The target is a GrpB family protein from Bacteroidota.

Target sequence: MYFLKLQDTKPVYPETCITINSFIMSKSLNELTKEEIAQLFPVVLSPYDTRWPELFELEKCIILETLENTALRIEHFGSTAIPGLTAKDTIDLLIEIPEDESLHADIIEKMKPLGYEFMWQTDANPPYMVFAKGYNTAKKEQTYHIHMGPGNHSLWDRLYFRDYLRENPDHATAYETLKLQLAKQYEFDRVGYRIAKTEFVTRITAQAKAYYTT

Starting minibinder: MDNDNHQIEVVKHIVDGKITYTVTLYKLDDDGEIEREIKAIFAPDFDSMLGLLLAFSYLEDEE

Predicted starting complex, target first:
Amino acid sequence: MYFLKLQDTKPVYPETCITINSFIMSKSLNELTKEEIAQLFPVVLSPYDTRWPELFELEKCIILETLENTALRIEHFGSTAIPGLTAKDTIDLLIEIPEDESLHADIIEKMKPLGYEFMWQTDANPPYMVFAKGYNTAKKEQTYHIHMGPGNHSLWDRLYFRDYLRENPDHATAYETLKLQLAKQYEFDRVGYRIAKTEFVTRITAQAKAYYTT
Amino acid sequence: MDNDNHQIEVVKHIVDGKITYTVTLYKLDDDGEIEREIKAIFAPDFDSMLGLLLAFSYLEDEE
Repeated sequence: MYFLKLQDTKPVYPETCITINSFIMSKSLNELTKEEIAQLFPVVLSPYDTRWPELFELEKCIILETLENTALRIEHFGSTAIPGLTAKDTIDLLIEIPEDESLHADIIEKMKPLGYEFMWQTDANPPYMVFAKGYNTAKKEQTYHIHMGPGNHSLWDRLYFRDYLRENPDHATAYETLKLQLAKQYEFDRVGYRIAKTEFVTRITAQAKAYYTT
Repeated sequence: MDNDNHQIEVVKHIVDGKITYTVTLYKLDDDGEIEREIKAIFAPDFDSMLGLLLAFSYLEDEE
């Protein structure tokens, strides 16, 4: 769950809140209310786009050229990896790398020319890295997220969810119906949206994992 | 999945009329107080700062 806090650190200028939203990019605002800030990041779902698998494959090729033998596995995950499913218009990639943390600084530098911002490394043990691309609010570009870590991490349980929904249309339809209902209910409460769908995602991932590993 | 509570802070820097930003991600404890800083990212302009906020928001919203 994320809370947004705005402040100035240099008092020479009038104190101003940071303006947050492509909606307000064309105006000069020194301060936004909490309600206005919440409206900057509505939950937005897009109908399934048949380009999503192609965008993934192109990005996979670019990453393989860049990371070479360091990228042991690259998978498309998240709702854009499930044909026919309404989803946030972001390509989610899951990348396996060796469990050698000394490689992380070099990987971060190699990902920069591809347009990826290193967002953070998690506290998990072993840790994994998170990257984001395409978040230029002056342009409308395709967004990409990378989760990158070792193969023996629970991070990879996300593929059980993907595969199970690919194979079970009734579950995919149930998830889509849930997301559409929650996106309406929690349009300006992204945290509430995530929390409300967590039971479904957790339960189905556990069912899928049991199904595929026994 | 990481279900820990977080806070995002934006600090506006104004030096000789040039505006830049620092976007910082914090982990919160169970009482909602800052436990530690996870990552601070420099943003050279408004669009870069907004992009980081959108990315953090979208990453919280995992599929």

All structures and outcomes here are computed predictions, with no experimental check.

The first mutant changes binder Phe56 to Thr and Tyr58 to Lys, and it ranks worse than the start. Both sit in the binder's helix, where Phe56 rests against target Tyr2, Met119 and Trp120, and Tyr58 against target Lys88, Tyr135 and Arg190. The mutant cannot be placed reliably, so its contacts are unknown. Lost aromatic packing or a positive charge beside basic residues could each be responsible.

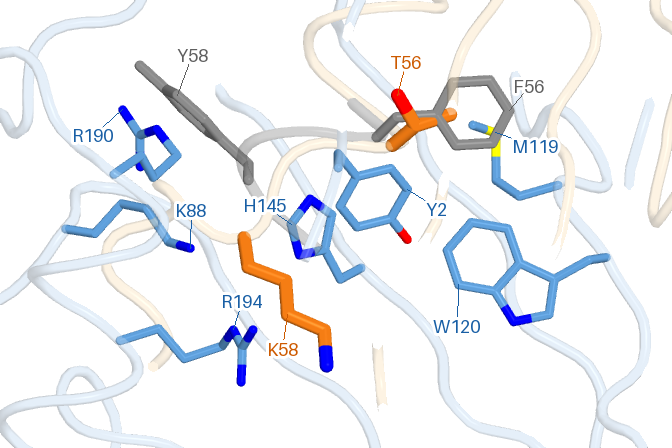
Phe56 to Thr and Tyr58 to Lys, overlaid on the earlier pose, with old side chains gray, new ones orange, and target residues including Lys88, Trp120 and Arg190 blue. Here and below, any dashes link polar atoms that lie close in one sampled model; the text goes by what most predictions agree on, which may be fewer bonds.

Val15 to Trp, in the binder's first strand, is predicted to be neutral. The valine only grazes target Tyr13 and the tryptophan finds no lasting partner, so the added bulk seems to go unused. The start remains the working design.

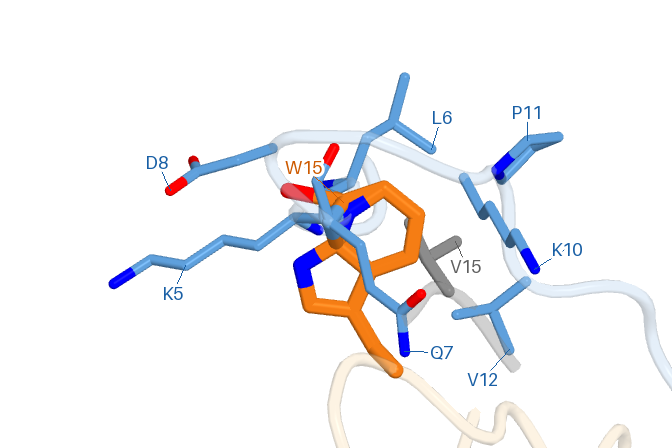
Val15 to Trp, with target Leu6, Gln7, Asp8 and Pro11.

Ser48 to Lys together with Tyr58 to Asp ranks far higher and becomes the working design. In the helix, Ser48 has no stable target contact, whereas Lys48 forms a salt bridge with target Glu117. Asp58 keeps the tyrosine's backbone hydrogen bond to target Lys88, adding salt bridges with target Lys88 and Arg190 and a hydrogen bond to Tyr135. Both new charges complement their surroundings, a likely reason for the gain, but this mutant cannot divide the credit.

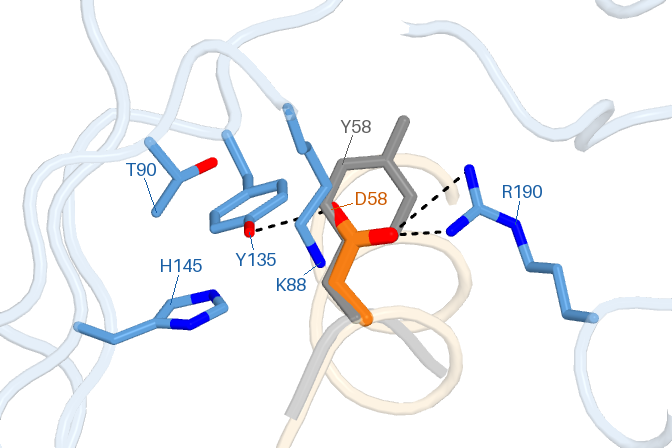
Tyr58 to Asp, with target Lys88, Tyr135 and Arg190.

Changing Lys39 to Leu in the third strand is predicted to be deleterious. Leucine keeps the lysine's contacts with target Phe118 and Met119 and adds Trp120, but binder Ile41 loses its packing on target Glu117 and Met119. The branched side chain may disturb its neighbor, and Lys39 stays.

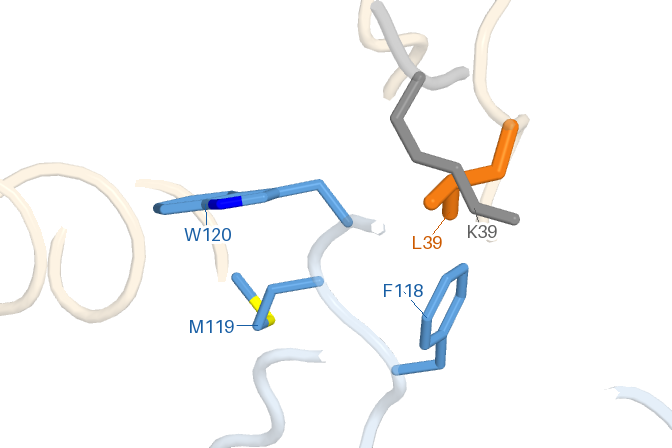
Lys39 to Leu, with target Phe118, Met119 and Trp120.

Leu50 to Thr leaves the ranking about where it was and is not kept. This helix position still touches target Phe41, and packing against target Thr137 gives way to a hydrogen bond. The polar contact may make up for the smaller hydrophobic surface.

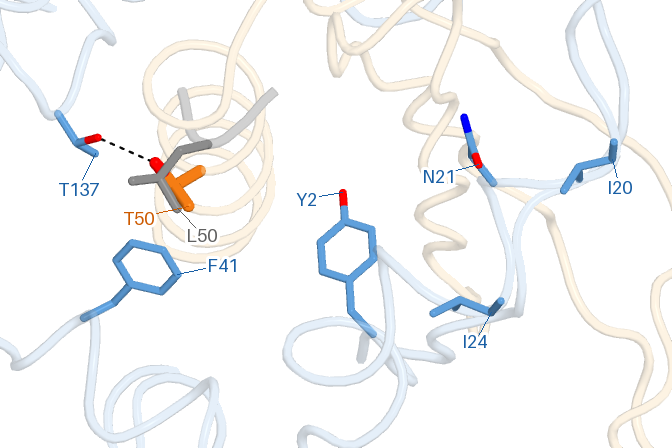
Leu50 to Thr, with target Phe41 and Thr137.

Asp47 to Glu, also in the helix, ranks level with the working design. The longer acid keeps the backbone hydrogen bond to target Thr137 and the contact with Ala138, but loses the side-chain hydrogen bond to Thr137. Elsewhere, binder Asp58 loses its salt bridge to target Lys88 while binder Asp61 gains a backbone hydrogen bond there, so the changes may offset each other.

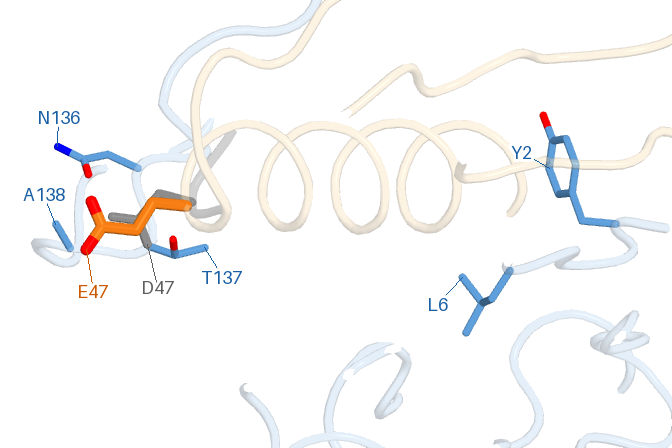
Asp47 to Glu, with target Asn136, Thr137 and Ala138.

With Ile38 to Tyr in the third strand, the prediction is again neutral. The binder shifts, but either side chain lies against target Trp120, which suggests that this ring accepts an aliphatic or an aromatic partner. Ile38 stays.

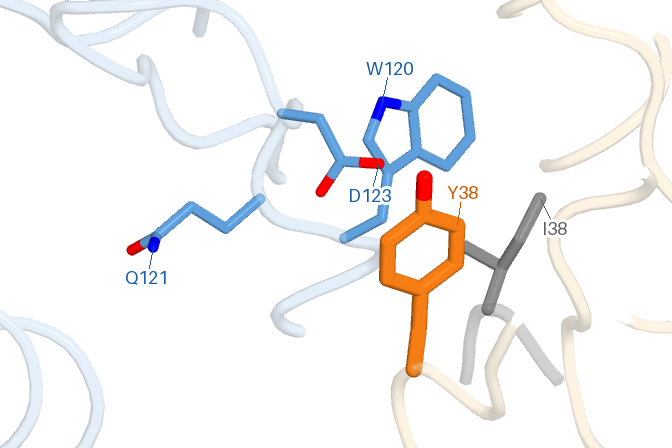
Ile38 to Tyr, with target Trp120, Gln121 and Asp123.

Arg36 to Ile, on the same strand, ranks about the same and is set aside. The salt bridge to target Asp123 disappears, and isoleucine makes no consistent contact. That ion pair may be worth little, or the shifted pose may compensate, as binder Leu50 now reaches target Leu40.

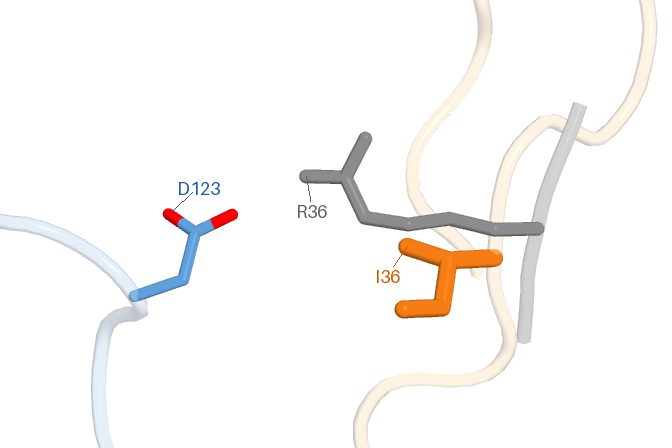
Arg36 to Ile, with target Asp123.

Pairing Asp58 to Thr with Glu60 to Arg, near the end of the helix, is predicted to be neutral. Thr58 gives up the salt bridges to target Lys88 and Arg190 and touches target His145 instead. Glu60 has no persistent contact, while Arg60 leans on target Tyr2 and makes a backbone hydrogen bond to Arg194 in a shifted pose. Gains at one position may cover losses at the other. Neither mutation is kept.

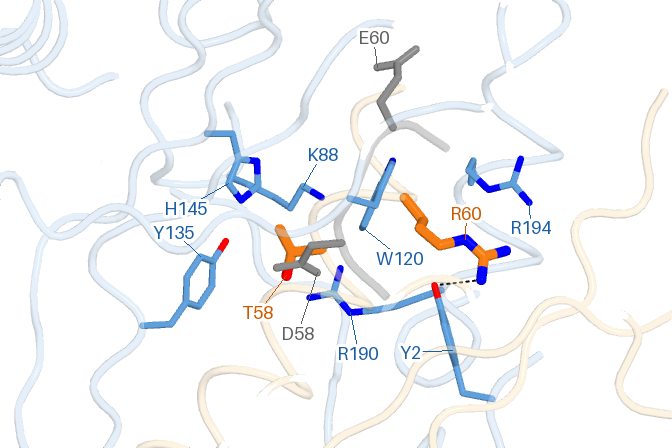
Asp58 to Thr and Glu60 to Arg, with target Tyr2, Lys88, His145, Arg190 and Arg194.

Asp47 to Glu combined with Asp58 to Tyr ranks lower. Glu47 again loses the side-chain hydrogen bond to target Thr137, but it is neutral alone, which points to position 58. Tyrosine packs against target Tyr135 and Arg190 without the aspartate's salt bridges or its hydrogen bond to Tyr135. This basic site appears to prefer a small acid to a large ring, and Asp58 stays.

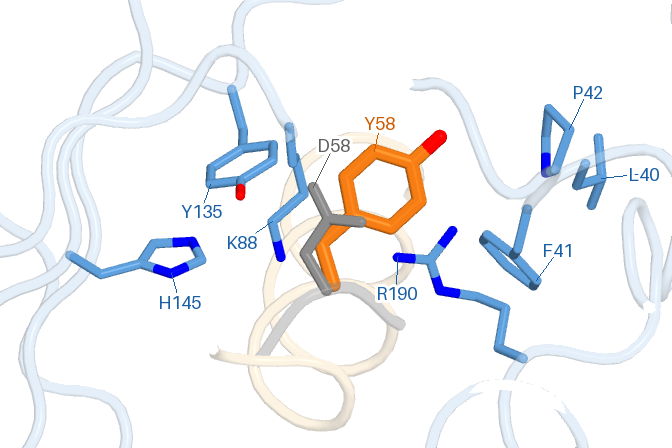
Asp58 to Tyr, with target Lys88, Tyr135 and Arg190.

Val10 to Ala, in the first strand, ranks better and joins the working design. Valine contacts target Leu29, whereas alanine only brushes target Lys5, so local packing does not explain the gain. At the binder's C terminus, Glu63 picks up a hydrogen bond to target Ser79 and salt bridges with Lys179 and Lys197. Perhaps the smaller side chain lets the binder settle differently.

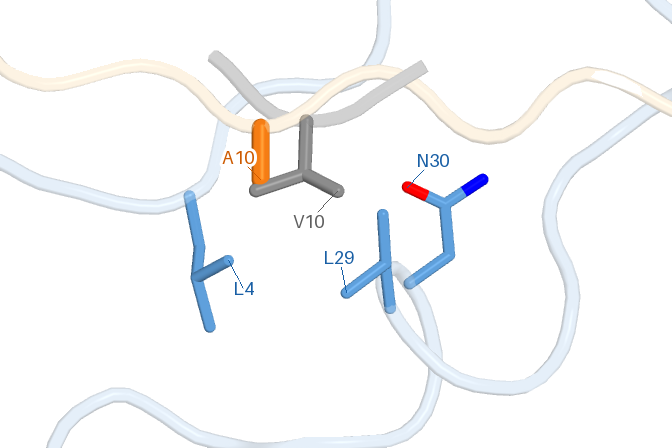
Val10 to Ala, with target Leu4, Leu29 and Asn30.

The mutant carrying Val11 to Glu and Ala55 to Ser ranks far worse and is dropped. In the first strand, Val11 packs against target Gln7, a contact that glutamate fails to hold. In the helix, Ala55 touches target Met119 and Tyr135, while serine keeps only Tyr135, and the pose moves. Both mutations put polar groups where nonpolar ones were packing, and either could account for the loss.

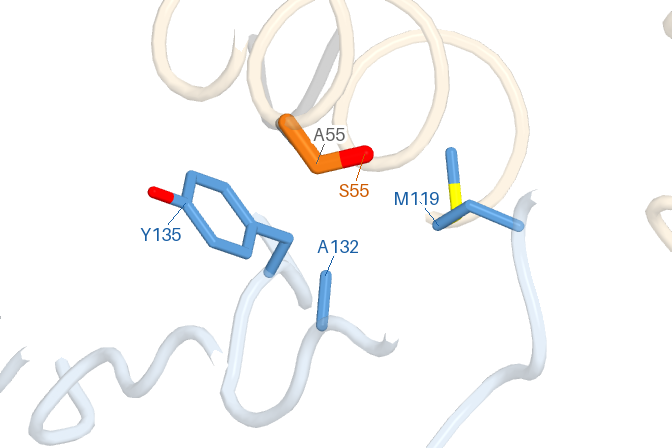
Ala55 to Ser, with target Met119, Ala132 and Tyr135.

Glu60 to Leu is predicted to be beneficial and is carried forward. The glutamate makes only glancing contact with target Met1 and Arg194, and the leucine, in a shifted pose, with target Trp120 and Arg194. Such light contacts explain little. Leucine's good helix propensity, or its nonpolar surface near the tryptophan, might contribute.

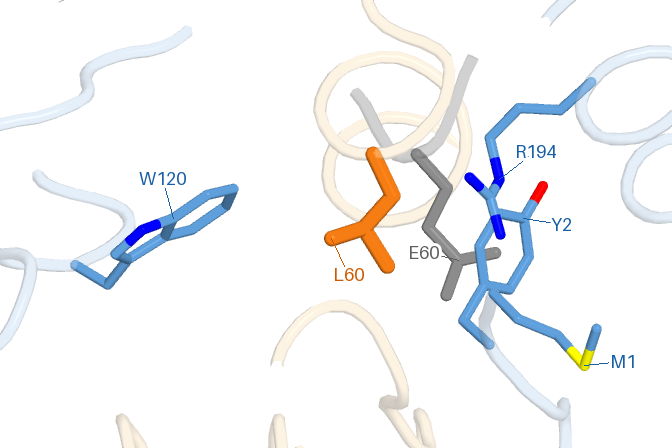
Glu60 to Leu, with target Met1, Tyr2, Trp120 and Arg194.

Ile14 to Leu makes no appreciable difference to the ranking. Neither isomer holds a contact with the target from this first-strand position, which fits the result, and Ile14 stays.

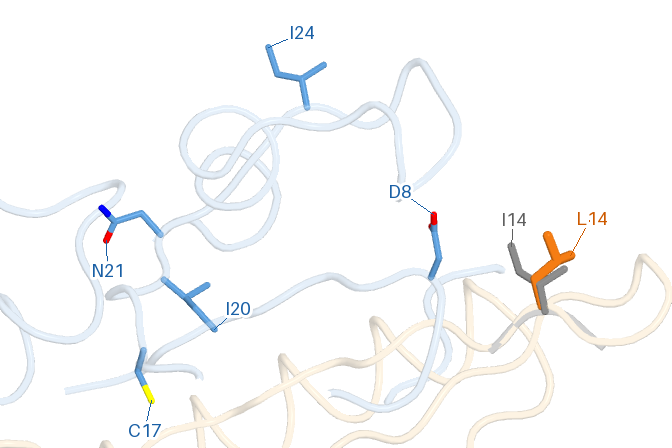
Ile14 to Leu, with target Cys17, Ile20 and Asn21.

In the second strand, Ile19 to Val is also predicted to be neutral. The pose shifts, but neither side chain engages the target consistently, and the working design is unchanged.

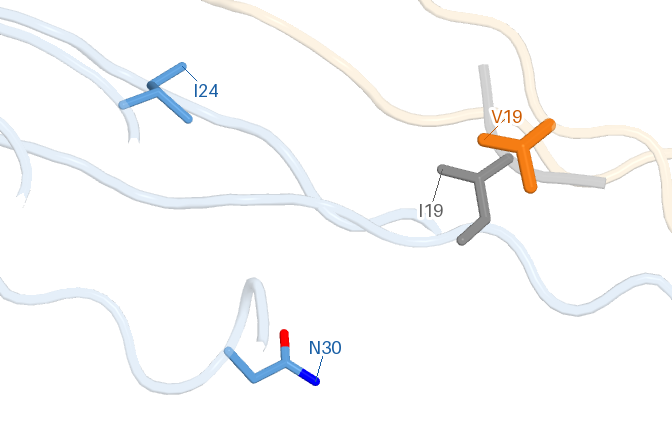
Ile19 to Val, with target Ile24 and Asn30.

Ile14 to Met with Ile19 to Trp ranks on a par with the working design and is not kept. Even these longer side chains find no regular partner on the target. As the binder shifts, its Asp61 trades packing on target Tyr193 for a salt bridge with Arg194.

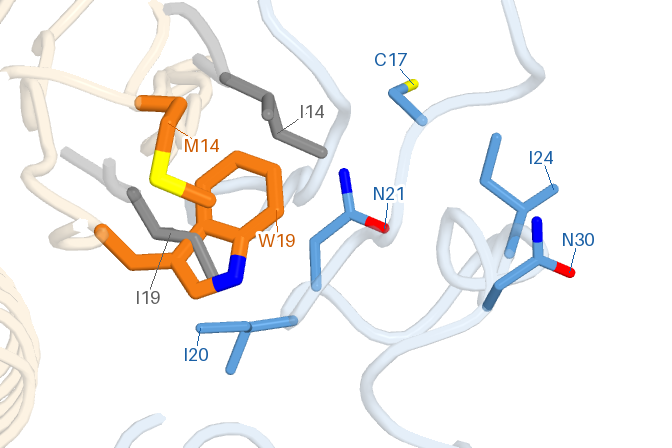
Ile14 to Met and Ile19 to Trp, with target Cys17, Ile20, Ile24 and Asn30.

Arg36 to Leu plus Leu54 to His is predicted to be neutral. Leu36 loses the salt bridge to target Asp123, as isoleucine does. In the helix, His54 preserves the packing against target Phe41 and Tyr135 and adds a hydrogen bond to the backbone of target Leu40. A polar ring therefore seems tolerable here, at least in this pairing and its shifted pose.

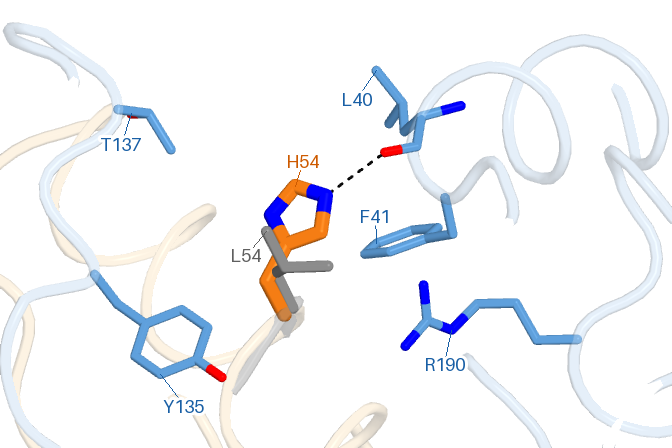
Leu54 to His, with target Leu40, Phe41 and Tyr135.

The best design overall carries Val10 to Ala, Ser48 to Lys, Tyr58 to Asp and Glu60 to Leu. It ranks far higher than the start, and its interface is predicted with confidence.

Final sequence: MDNDNHQIEAVKHIVDGKITYTVTLYKLDDDGEIEREIKAIFAPDFDKMLGLLLAFSDLLDEE

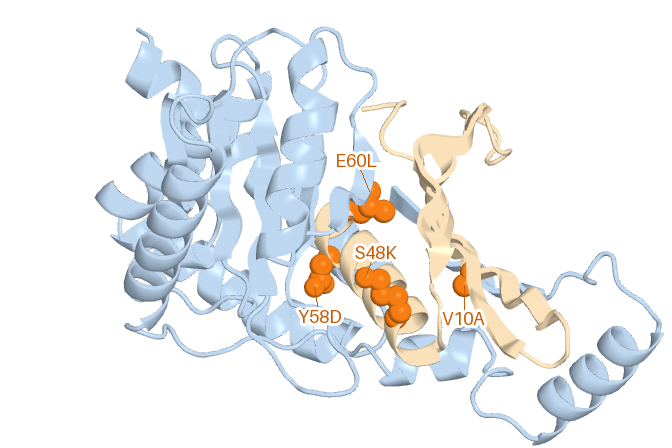
The final complex, with the target pale blue, the binder pale orange and side chains that differ from the start as orange spheres.

For this target, the predictions favor a binder that pairs a strand with the target's N-terminal strand and lays a largely hydrophobic helix face alongside. Binder Ile8, Ala10 and Lys12 make backbone hydrogen bonds with target Phe3, Lys5 and Gln7, and alanine is preferred to valine at position 10. Binder Leu52, Ala55, Phe56 and Leu59 cover the target patch around Met119 and Trp120, helped by binder Leu25, Ile38, Lys39 and Ile41. Binder Leu50 and Leu54 meet target Phe41.

Around that core, the predictions favor complementary charges. Binder Lys48 faces target Glu117, while binder Asp58, Asp61, Glu62 and Glu63 meet a basic region formed by target Lys88, Arg158, Lys179, Arg190 and Lys197. An acid is not preferred everywhere, since leucine ranks above glutamate at binder position 60. Binder positions 14, 15, 19, 36, 38, 47 and 50 tolerate the replacements tried without gaining from them.

The changes to avoid in the binder are leucine at 39 and a return to tyrosine at 58, along with two pairs that replace packing side chains with polar or charged ones: Thr56 with Lys58, and especially Glu11 with Ser55.